# Reading a minibinder's interface with an EF-hand domain pair

The target is an EF-hand domain pair from Ekhidna: MGSPTTTTPRSSRSVFSETQKRKVHHLFNVLDIDRNGQLQPNDFVNVGKKIVAQLGLRERSRSGKLILLKSHRLFVQLLTDLHNPELSLTLWDWVAFFRDQIESDEPGILDHYIHRTSRHIFDLFDMNKDKLISQEEYANMLTIYNIPHKMAIQGFEELDSNSDNYISCDEMVQGLNNFFRSSDVNAKGNLIFGDWK

The starting design is an 88-residue minibinder: MTEEEKKRRKYLKRNLRSASLEVLKYIAYLAQLDGENEEEQEEIDYDKLTKEEVMELLKKYLEEYGDKLDEDMKETVEVLLEIDEEEQ

In silico complex, binder last:
């Protein structure tokens, strides 16, 4: 028995595009600091150590220890989000997670990942704790990941949608959303992690 | 719990069922660090722990440090303990 046929428009199923795949692959390469083809605790802890040094802190100080602990937590969150039973994540694990989330009819897991990642970025890199990231803070963040300063400035200008020289958490969330979900090569947010091409 | 929180917890539980002992040891180590204060903590060689010993430590840390655990870490530990209880 046919109920009244819904007139639901043909919904486009989200397809994991080549553009999205290249962006996700690029992000893996950015995070793989030691370039061994795997994301491991050291990739995150070593970034924390660079932040501690950049702030002039000792690693054994209270503030230094907290920064290092937050770096360990970032990796644990990644393990639990990407379902990896080992202390390393391959590119395949990484790409499969984003492909599955982008193609899924279930909207919540990737959204949760984006919001938590944005808040962790702010918690870790918002040095003066004003809930805004300045151009200098953003450039320092990306330089730690070996992204050229010129690319960091370009990415910042793209995210700073109201041109006030600061990025809010909402702007970061929107930028991350565009980075993962858009197939438009010109989308705002494409350069959030530097040149993905 | 909200519907979104229930979905996330179910997803997390599915992911953690297959966590290796090495991952469990890492989680326990971080939970100990979350609970750290100026008072002494036990010196523990996590490399030598059995799964059962790791789960006992997680129960201890939740009981003793629950208010000090990072929010995501606390949820992870709670889910692991739920899995362990189901397997008994």
């Amino acid at each position: 028995m046919g109920s009244p046929t819904t007139t639901t428009p043909r919904s486009s199923r989200s397809v994991f595009s080549e553009t999205q795949k290249r962006k996700v692959h690029h992000l893996f390469n950015v995070l793989d600091i030691d370039r061994n083809g795997q994301l491991q605790p050291n990739d995150f802890v070593n970034v924390g150590k660079k932040i501690v040094a950049q702030l002039g802190l000792r690693e054994r100080s209270r503030s230094g220890k907290l920064i290092l602990l937050k770096s360990h937590r970032l990796f644990v969150q990644l393990l639990t989000d990407l379902h990896n039973p080992e202390l390393s994540l391959t590119l395949w694990d990484w790409v499969a997670f984003f492909r599955d989330q982008i193609e899924s009819d279930e909207p919540g897991i990737l959204d949760h990942y984006i919001h938590r990642t944005s808040r962790h970025i702010f918690d870790l890199f918002d040095m003066n704790k004003d809930k805004l990231i300045s151009q200098e803070e953003y450039a320092n963040m990306l330089t730690i990941y070996n992204i050229p300063h010129k690319m960091a400035i370009q990415g910042f200008e793209e995210l700073d949608s109201n041109s006030d020289n600061y990025i809010s958490c909402d702007e970061m969330v929107q930028g991350l959303n565009n980075f993962f979900r858009s197939s438009d090569v010109n989308a705002k947010g494409n350069l959030i992690f530097g040149d993905w091409k | 719990m909200t519907e979104e929180e229930k979905k996330r917890r179910k997803y997390l539980k599915r992911n953690l069922r297959s966590a290796s002992l090495e991952v469990l040891k890492y989680i326990a180590y971080l939970a100990q660090l979350d609970g750290e204060n100026e008072e002494e903590q036990e010196e523990i060689d996590y490399d030598k722990l059995t799964k059962e010993e790791v789960m006992e430590l997680l129960k201890k840390y939740l009981e003793e440090y629950g208010d000090k655990l990072d929010e995501d870490m606390k949820e992870t530990v709670e889910v692991l303990l739920e899995i362990d209880e189901e397997e008994q």

The site centers on a helical stretch of the target carrying Leu69, His72, Arg73, Val76 and Thr80, followed by a loop that includes His83 and Leu87. The target's Ile109, His112 and Arg116 form another part of the surface. The binder meets the site with helices 1, 2 and 4 and nearby loops.

Every structure and effect on binding here is a computational prediction, not a measurement. Each design makes one swap in the baseline, meaning the best design so far.

## Helix 1 and the approach to helix 4

Against the starting baseline, the L16G variant loses heavily on predicted affinity. Leu16, in binder helix 1, rests against the target's Thr80, and with glycine there the binder has no reliable modelled position. Glycine removes the nonpolar side chain and makes a helix more flexible, so either effect could be responsible.

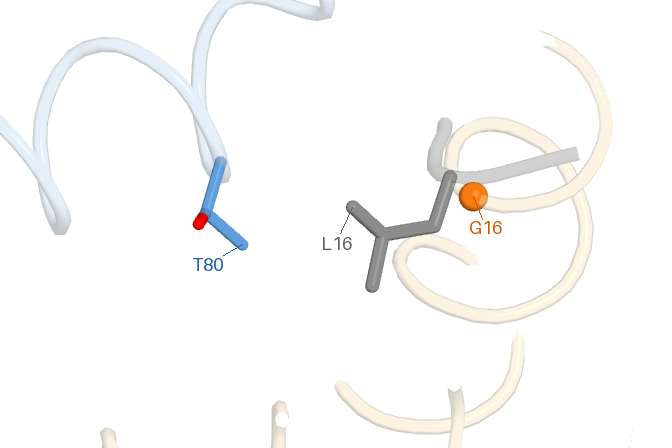
L16G beside target Thr80, with the old residue in gray, the new one in orange and the target in blue. In every panel, a dashed line is a polar contact in that particular model; a bond that most other predictions lack is treated as absent in the text.

Grafting D72K onto the baseline is predicted to loosen its grip sharply. The binder's Asp72, in helix 4, hydrogen-bonds to target Gln77 and forms a salt bridge with target Arg116. The lysine variant yields no trustworthy complex, plausibly because a positive charge now faces that arginine.

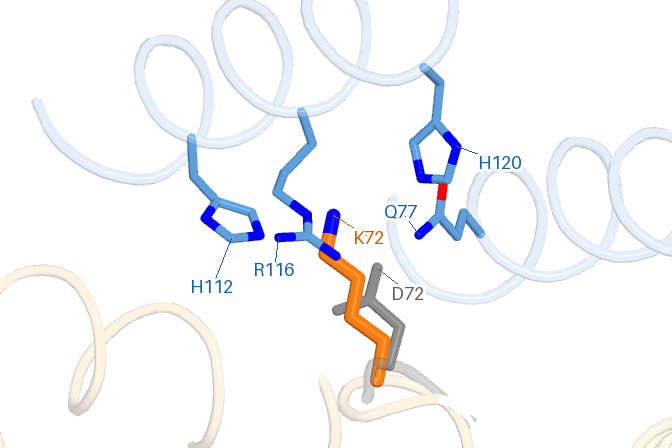
D72K laid onto the earlier design's pose, with target Gln77, His112, Arg116 and His120.

With D70R, the binder is expected to underperform the baseline by a wide margin. Asp70 sits in the binder loop just before helix 4, where it lies against target Arg73 and pairs with its charge. The variant cannot be placed with confidence. Repulsion between arginines is a likely cause, and the starting design remains the baseline.

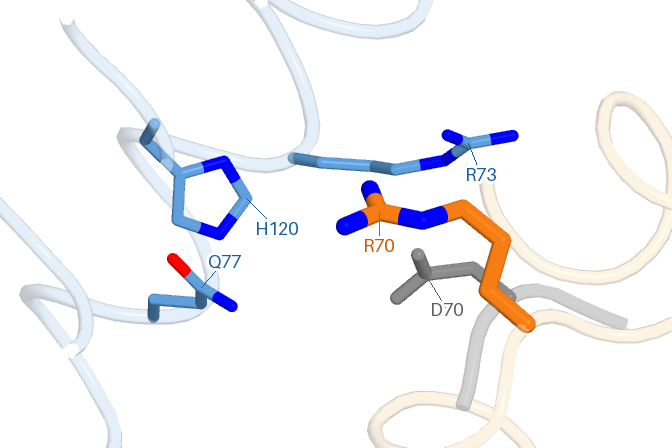
D70R laid onto the earlier design's pose, with target Arg73, Gln77 and His120.

## The loop after helix 2

Between the baseline and the E38G variant, the better predicted binder is the variant. Glu38, in a binder loop, has no lasting contact with the target, and glycine only grazes target Lys65, Leu66 and Leu69. Elsewhere, binder Asp72 settles against target Arg116, while binder Ser18 and the backbone of Asn15 lose hydrogen bonds to target His83. Binder Glu22 also comes close to the like-charged Glu86 of the target.

These mixed changes do not clearly explain the gain, though glycine may let the loop adopt a more comfortable shape. E38G joins the baseline.

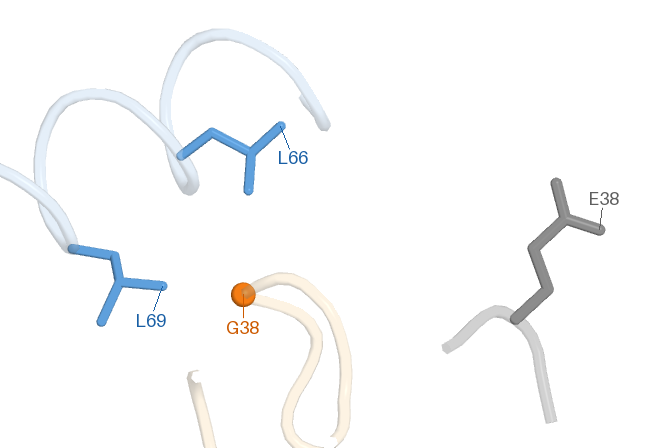
E38G near target Leu66 and Leu69, with the old binder laid onto the new pose.

## Along helix 1

When Y11Q is applied, binding is predicted to weaken greatly. The binder's Tyr11 lies against target Asp81 and Ile109 and hydrogen-bonds to the Asp81 backbone. With glutamine, no dependable bound arrangement emerges. Glutamine can also form hydrogen bonds, which suggests that the ring's reach and broad surface are what matter.

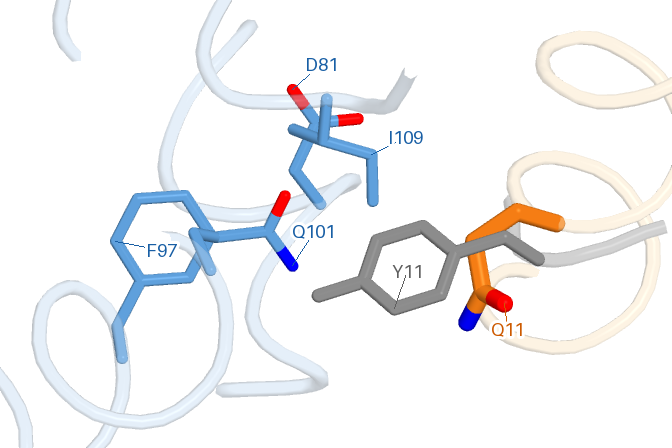
Y11Q among target Asp81, Phe97, Gln101 and Ile109.

Against the baseline, the R8Y variant wins on predicted affinity. Binder Arg8 makes a salt bridge with target Asp81 and a hydrogen bond with target His112, but it also sits near the target's positive Arg116. Tyrosine hydrogen-bonds to both Asp81 and Arg116 and rests against His112 and Arg116.

Replacing a repulsion with a neutral, well-fitting ring probably outweighs the lost salt bridge, even though binder Asp70 now lies near the target's negative Asp123. R8Y is carried forward.

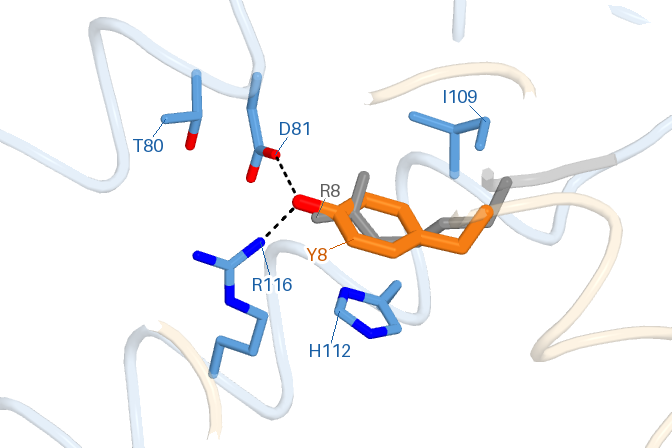
R8Y with target Thr80, Asp81, Ile109, His112 and Arg116.

Adding N15K to the baseline loosens its modelled grip. The binder's Asn15 hydrogen-bonds to the target backbone at Thr80 and Asp81, and also to target His83. Lysine still touches His83 and bonds to it through its own backbone, but the links to Thr80 and Asp81 disappear. Its long side chain seems a poor substitute for a compact amide.

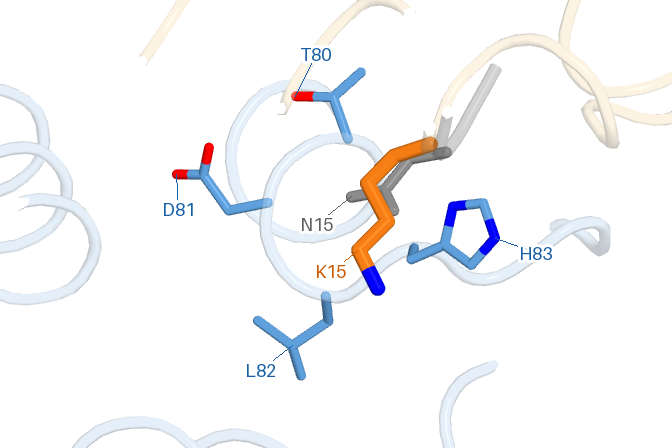
N15K beside target Thr80, Asp81, Leu82 and His83.

## The loop facing target Arg62

With E39K, the binder is predicted to perform about like the baseline. Binder Glu39 forms a salt bridge with target Arg62. Lysine puts a like charge there instead, yet lies against that arginine and makes a backbone hydrogen bond to target Lys65. A flexible loop may absorb the charge reversal, and the baseline keeps Glu39.

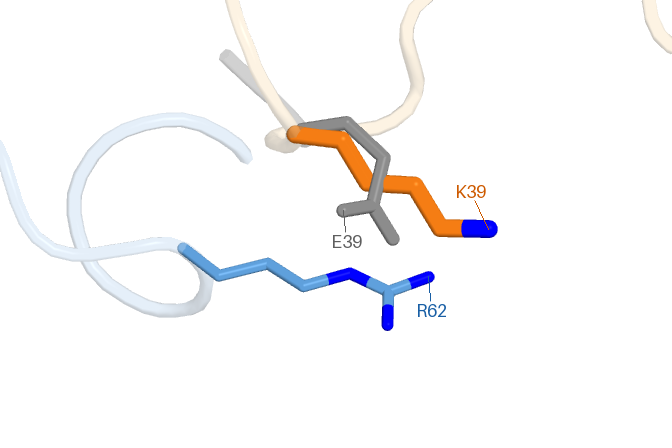
E39K beside target Arg62.

## Around target Thr80 and the following loop

Of the baseline and the N15S variant, the better predicted binder is the baseline. Serine at this helix 1 position keeps the hydrogen bond to the target's Thr80 backbone and still contacts His83, but loses the bond to Asp81, perhaps because it is too short. Binder Tyr11 and Arg14 gain contact with target His83, while binder Tyr26 loses touch with target Phe75 and binder Asp70 loses its salt bridge to target Arg119.

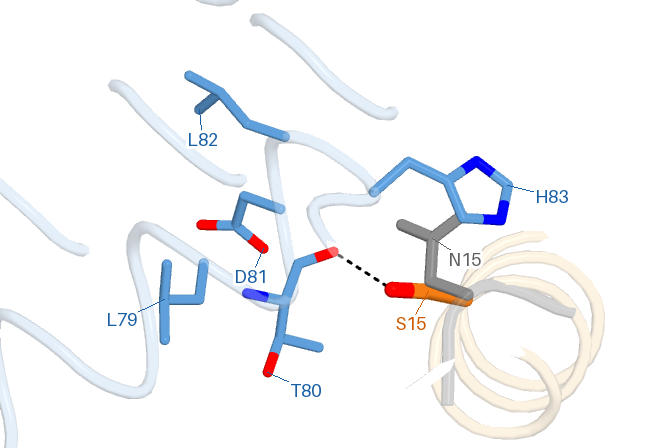
N15S with target Leu79, Thr80, Asp81, Leu82 and His83.

When E22F is applied, the hold on the target is expected to weaken severely. Glu22, in binder helix 2, leans on target Leu87. Phenylalanine might seem a natural partner for leucine, but the variant has no convincing docked position. The contacts do not explain why, although the ring may be too bulky for this spot.

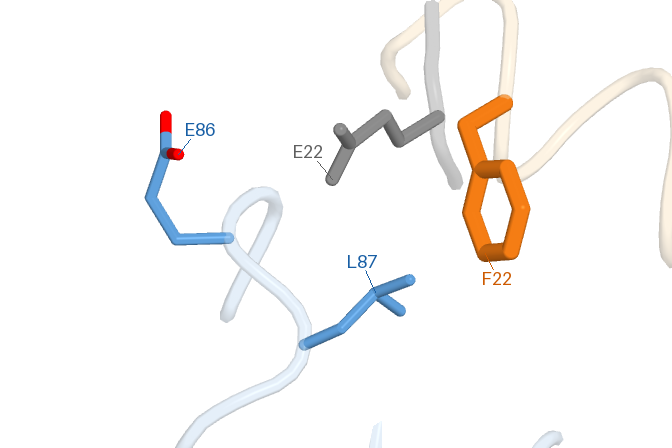
E22F near target Glu86 and Leu87.

Against the baseline, the N15L variant loses badly on computed affinity. Leucine is close to asparagine in size, but its side chain cannot reproduce binder Asn15's hydrogen bonds to target Thr80, Asp81 and His83, and the modelled complex becomes unreliable. Together with the milder losses for lysine and serine, this suggests that the position needs polarity as well as a particular shape.

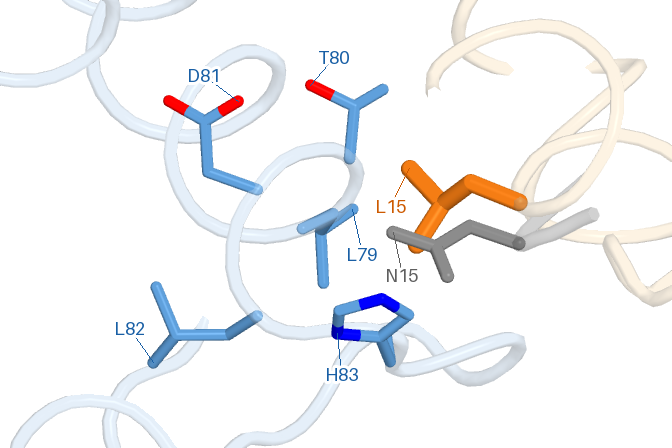
N15L with target Leu79, Thr80, Asp81, Leu82 and His83.

Grafting L12F onto the baseline is predicted to loosen its grip. Both leucine and phenylalanine reach from binder helix 1 to target Thr80, but in the variant the neighboring binder Tyr11 no longer rests against target Asp81. The larger ring may nudge that neighbor out of place, and Leu12 stays.

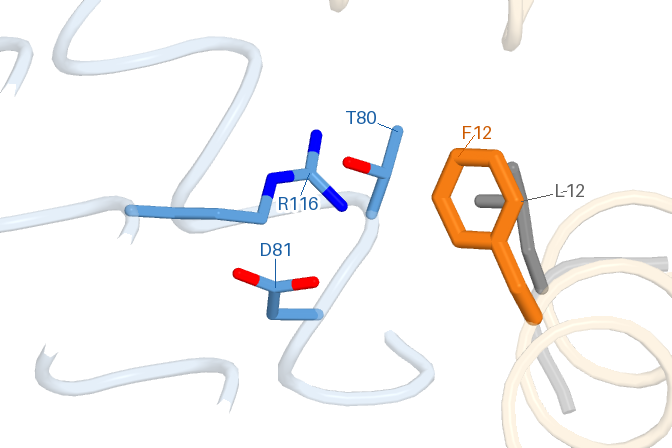
L12F near target Thr80, Asp81 and Arg116.

## Helix 2 and the loop beyond it

With L30V, the binder is predicted to outperform the baseline by a large margin. Leucine and valine both sit against target His72 and Val76. The difference appears around them, as binder Leu33 now reaches target His72 and binder Met73 reaches target Val76. The shorter side chain probably lets the surfaces close together while keeping the contact nonpolar. L30V joins the baseline.

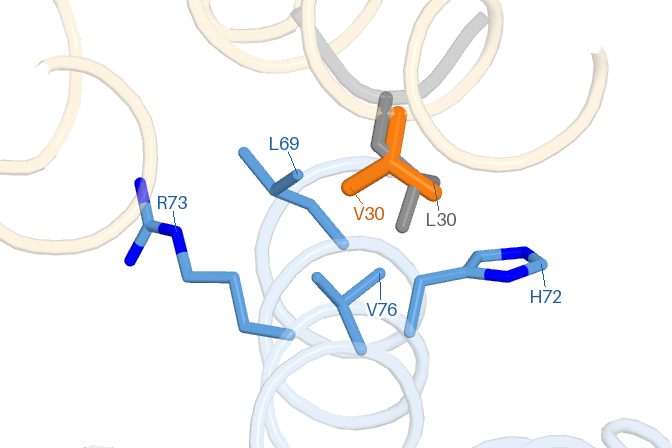
L30V facing target Leu69, His72, Arg73 and Val76.

Between the baseline and the N37D variant, neither is the clearly better predicted binder. Asn37, in the binder loop, hydrogen-bonds through its backbone to target Arg62, whereas aspartate only brushes target Arg62 and Leu66. The new charge finds no salt bridge, and binder Asp70 loses its own to target Arg119. These shifts appear to cost little, and Asn37 is retained.

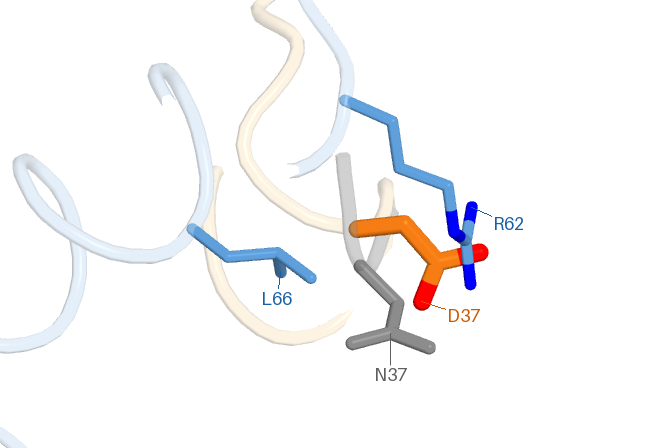
N37D near target Arg62 and Leu66.

## The start of helix 1

When E4R is applied, binding is expected to stay about the same. Binder Glu4 touches target His112, while arginine finds no steady partner. Binder Tyr8 also loses its packing against target Arg116, as does binder Leu33 against target Leu69. Position 4 seems peripheral, though the contacts do not explain why the other losses are tolerated. The swap is not carried forward.

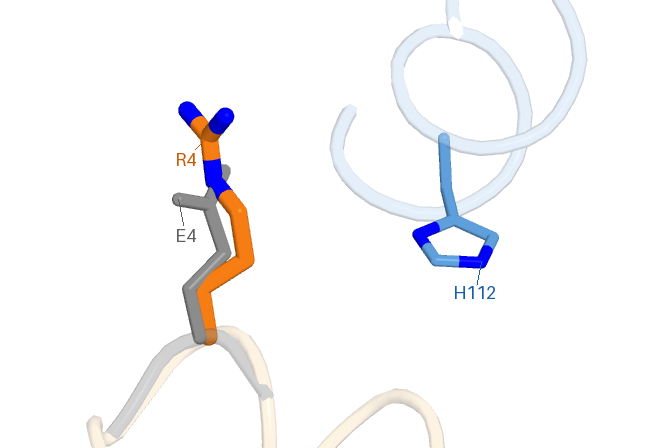
E4R beside target His112.

## The whole interface

The best design overall is R8Y+L30V+E38G, which is predicted to bind far better than the start: MTEEEKKYRKYLKRNLRSASLEVLKYIAYVAQLDGENGEEQEEIDYDKLTKEEVMELLKKYLEEYGDKLDEDMKETVEVLLEIDEEEQ

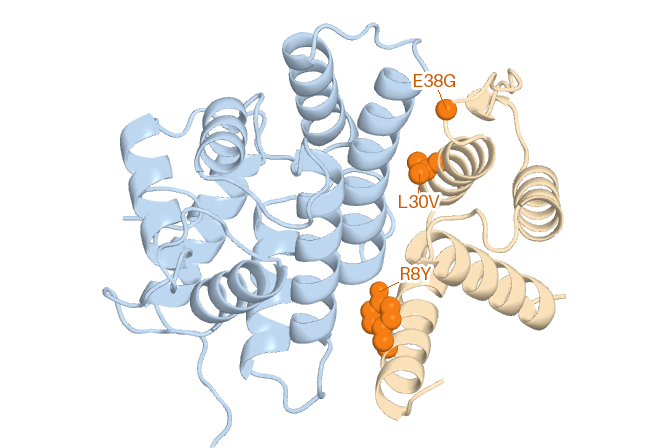
The final complex, with the target in pale blue, the binder in pale orange and side chains that differ from the start as orange spheres.

On binder helix 1, the predictions favor tyrosines at positions 8 and 11, combining ring packing with hydrogen bonds around target Asp81. They prefer asparagine at 15 to meet the target backbone, and leucines at 12 and 16. Glutamine at 11, phenylalanine at 12, glycine at 16 and each replacement tried at 15 all fare worse.

On binder helix 2, they favor a compact, nonpolar valine at 30 against target His72 and Val76, and disfavor phenylalanine in place of Glu22. Binder Tyr26 and Leu33 share the surface around Val30, although neither is varied here. In the following loop, glycine is preferred to glutamate at 38, while the charge changes tried at 37 and 39 matter little.

Around binder helix 4, the predictions favor aspartates at 70 and 72, facing the target's Arg73, Arg116 and Arg119. Positive side chains at these two positions are best avoided.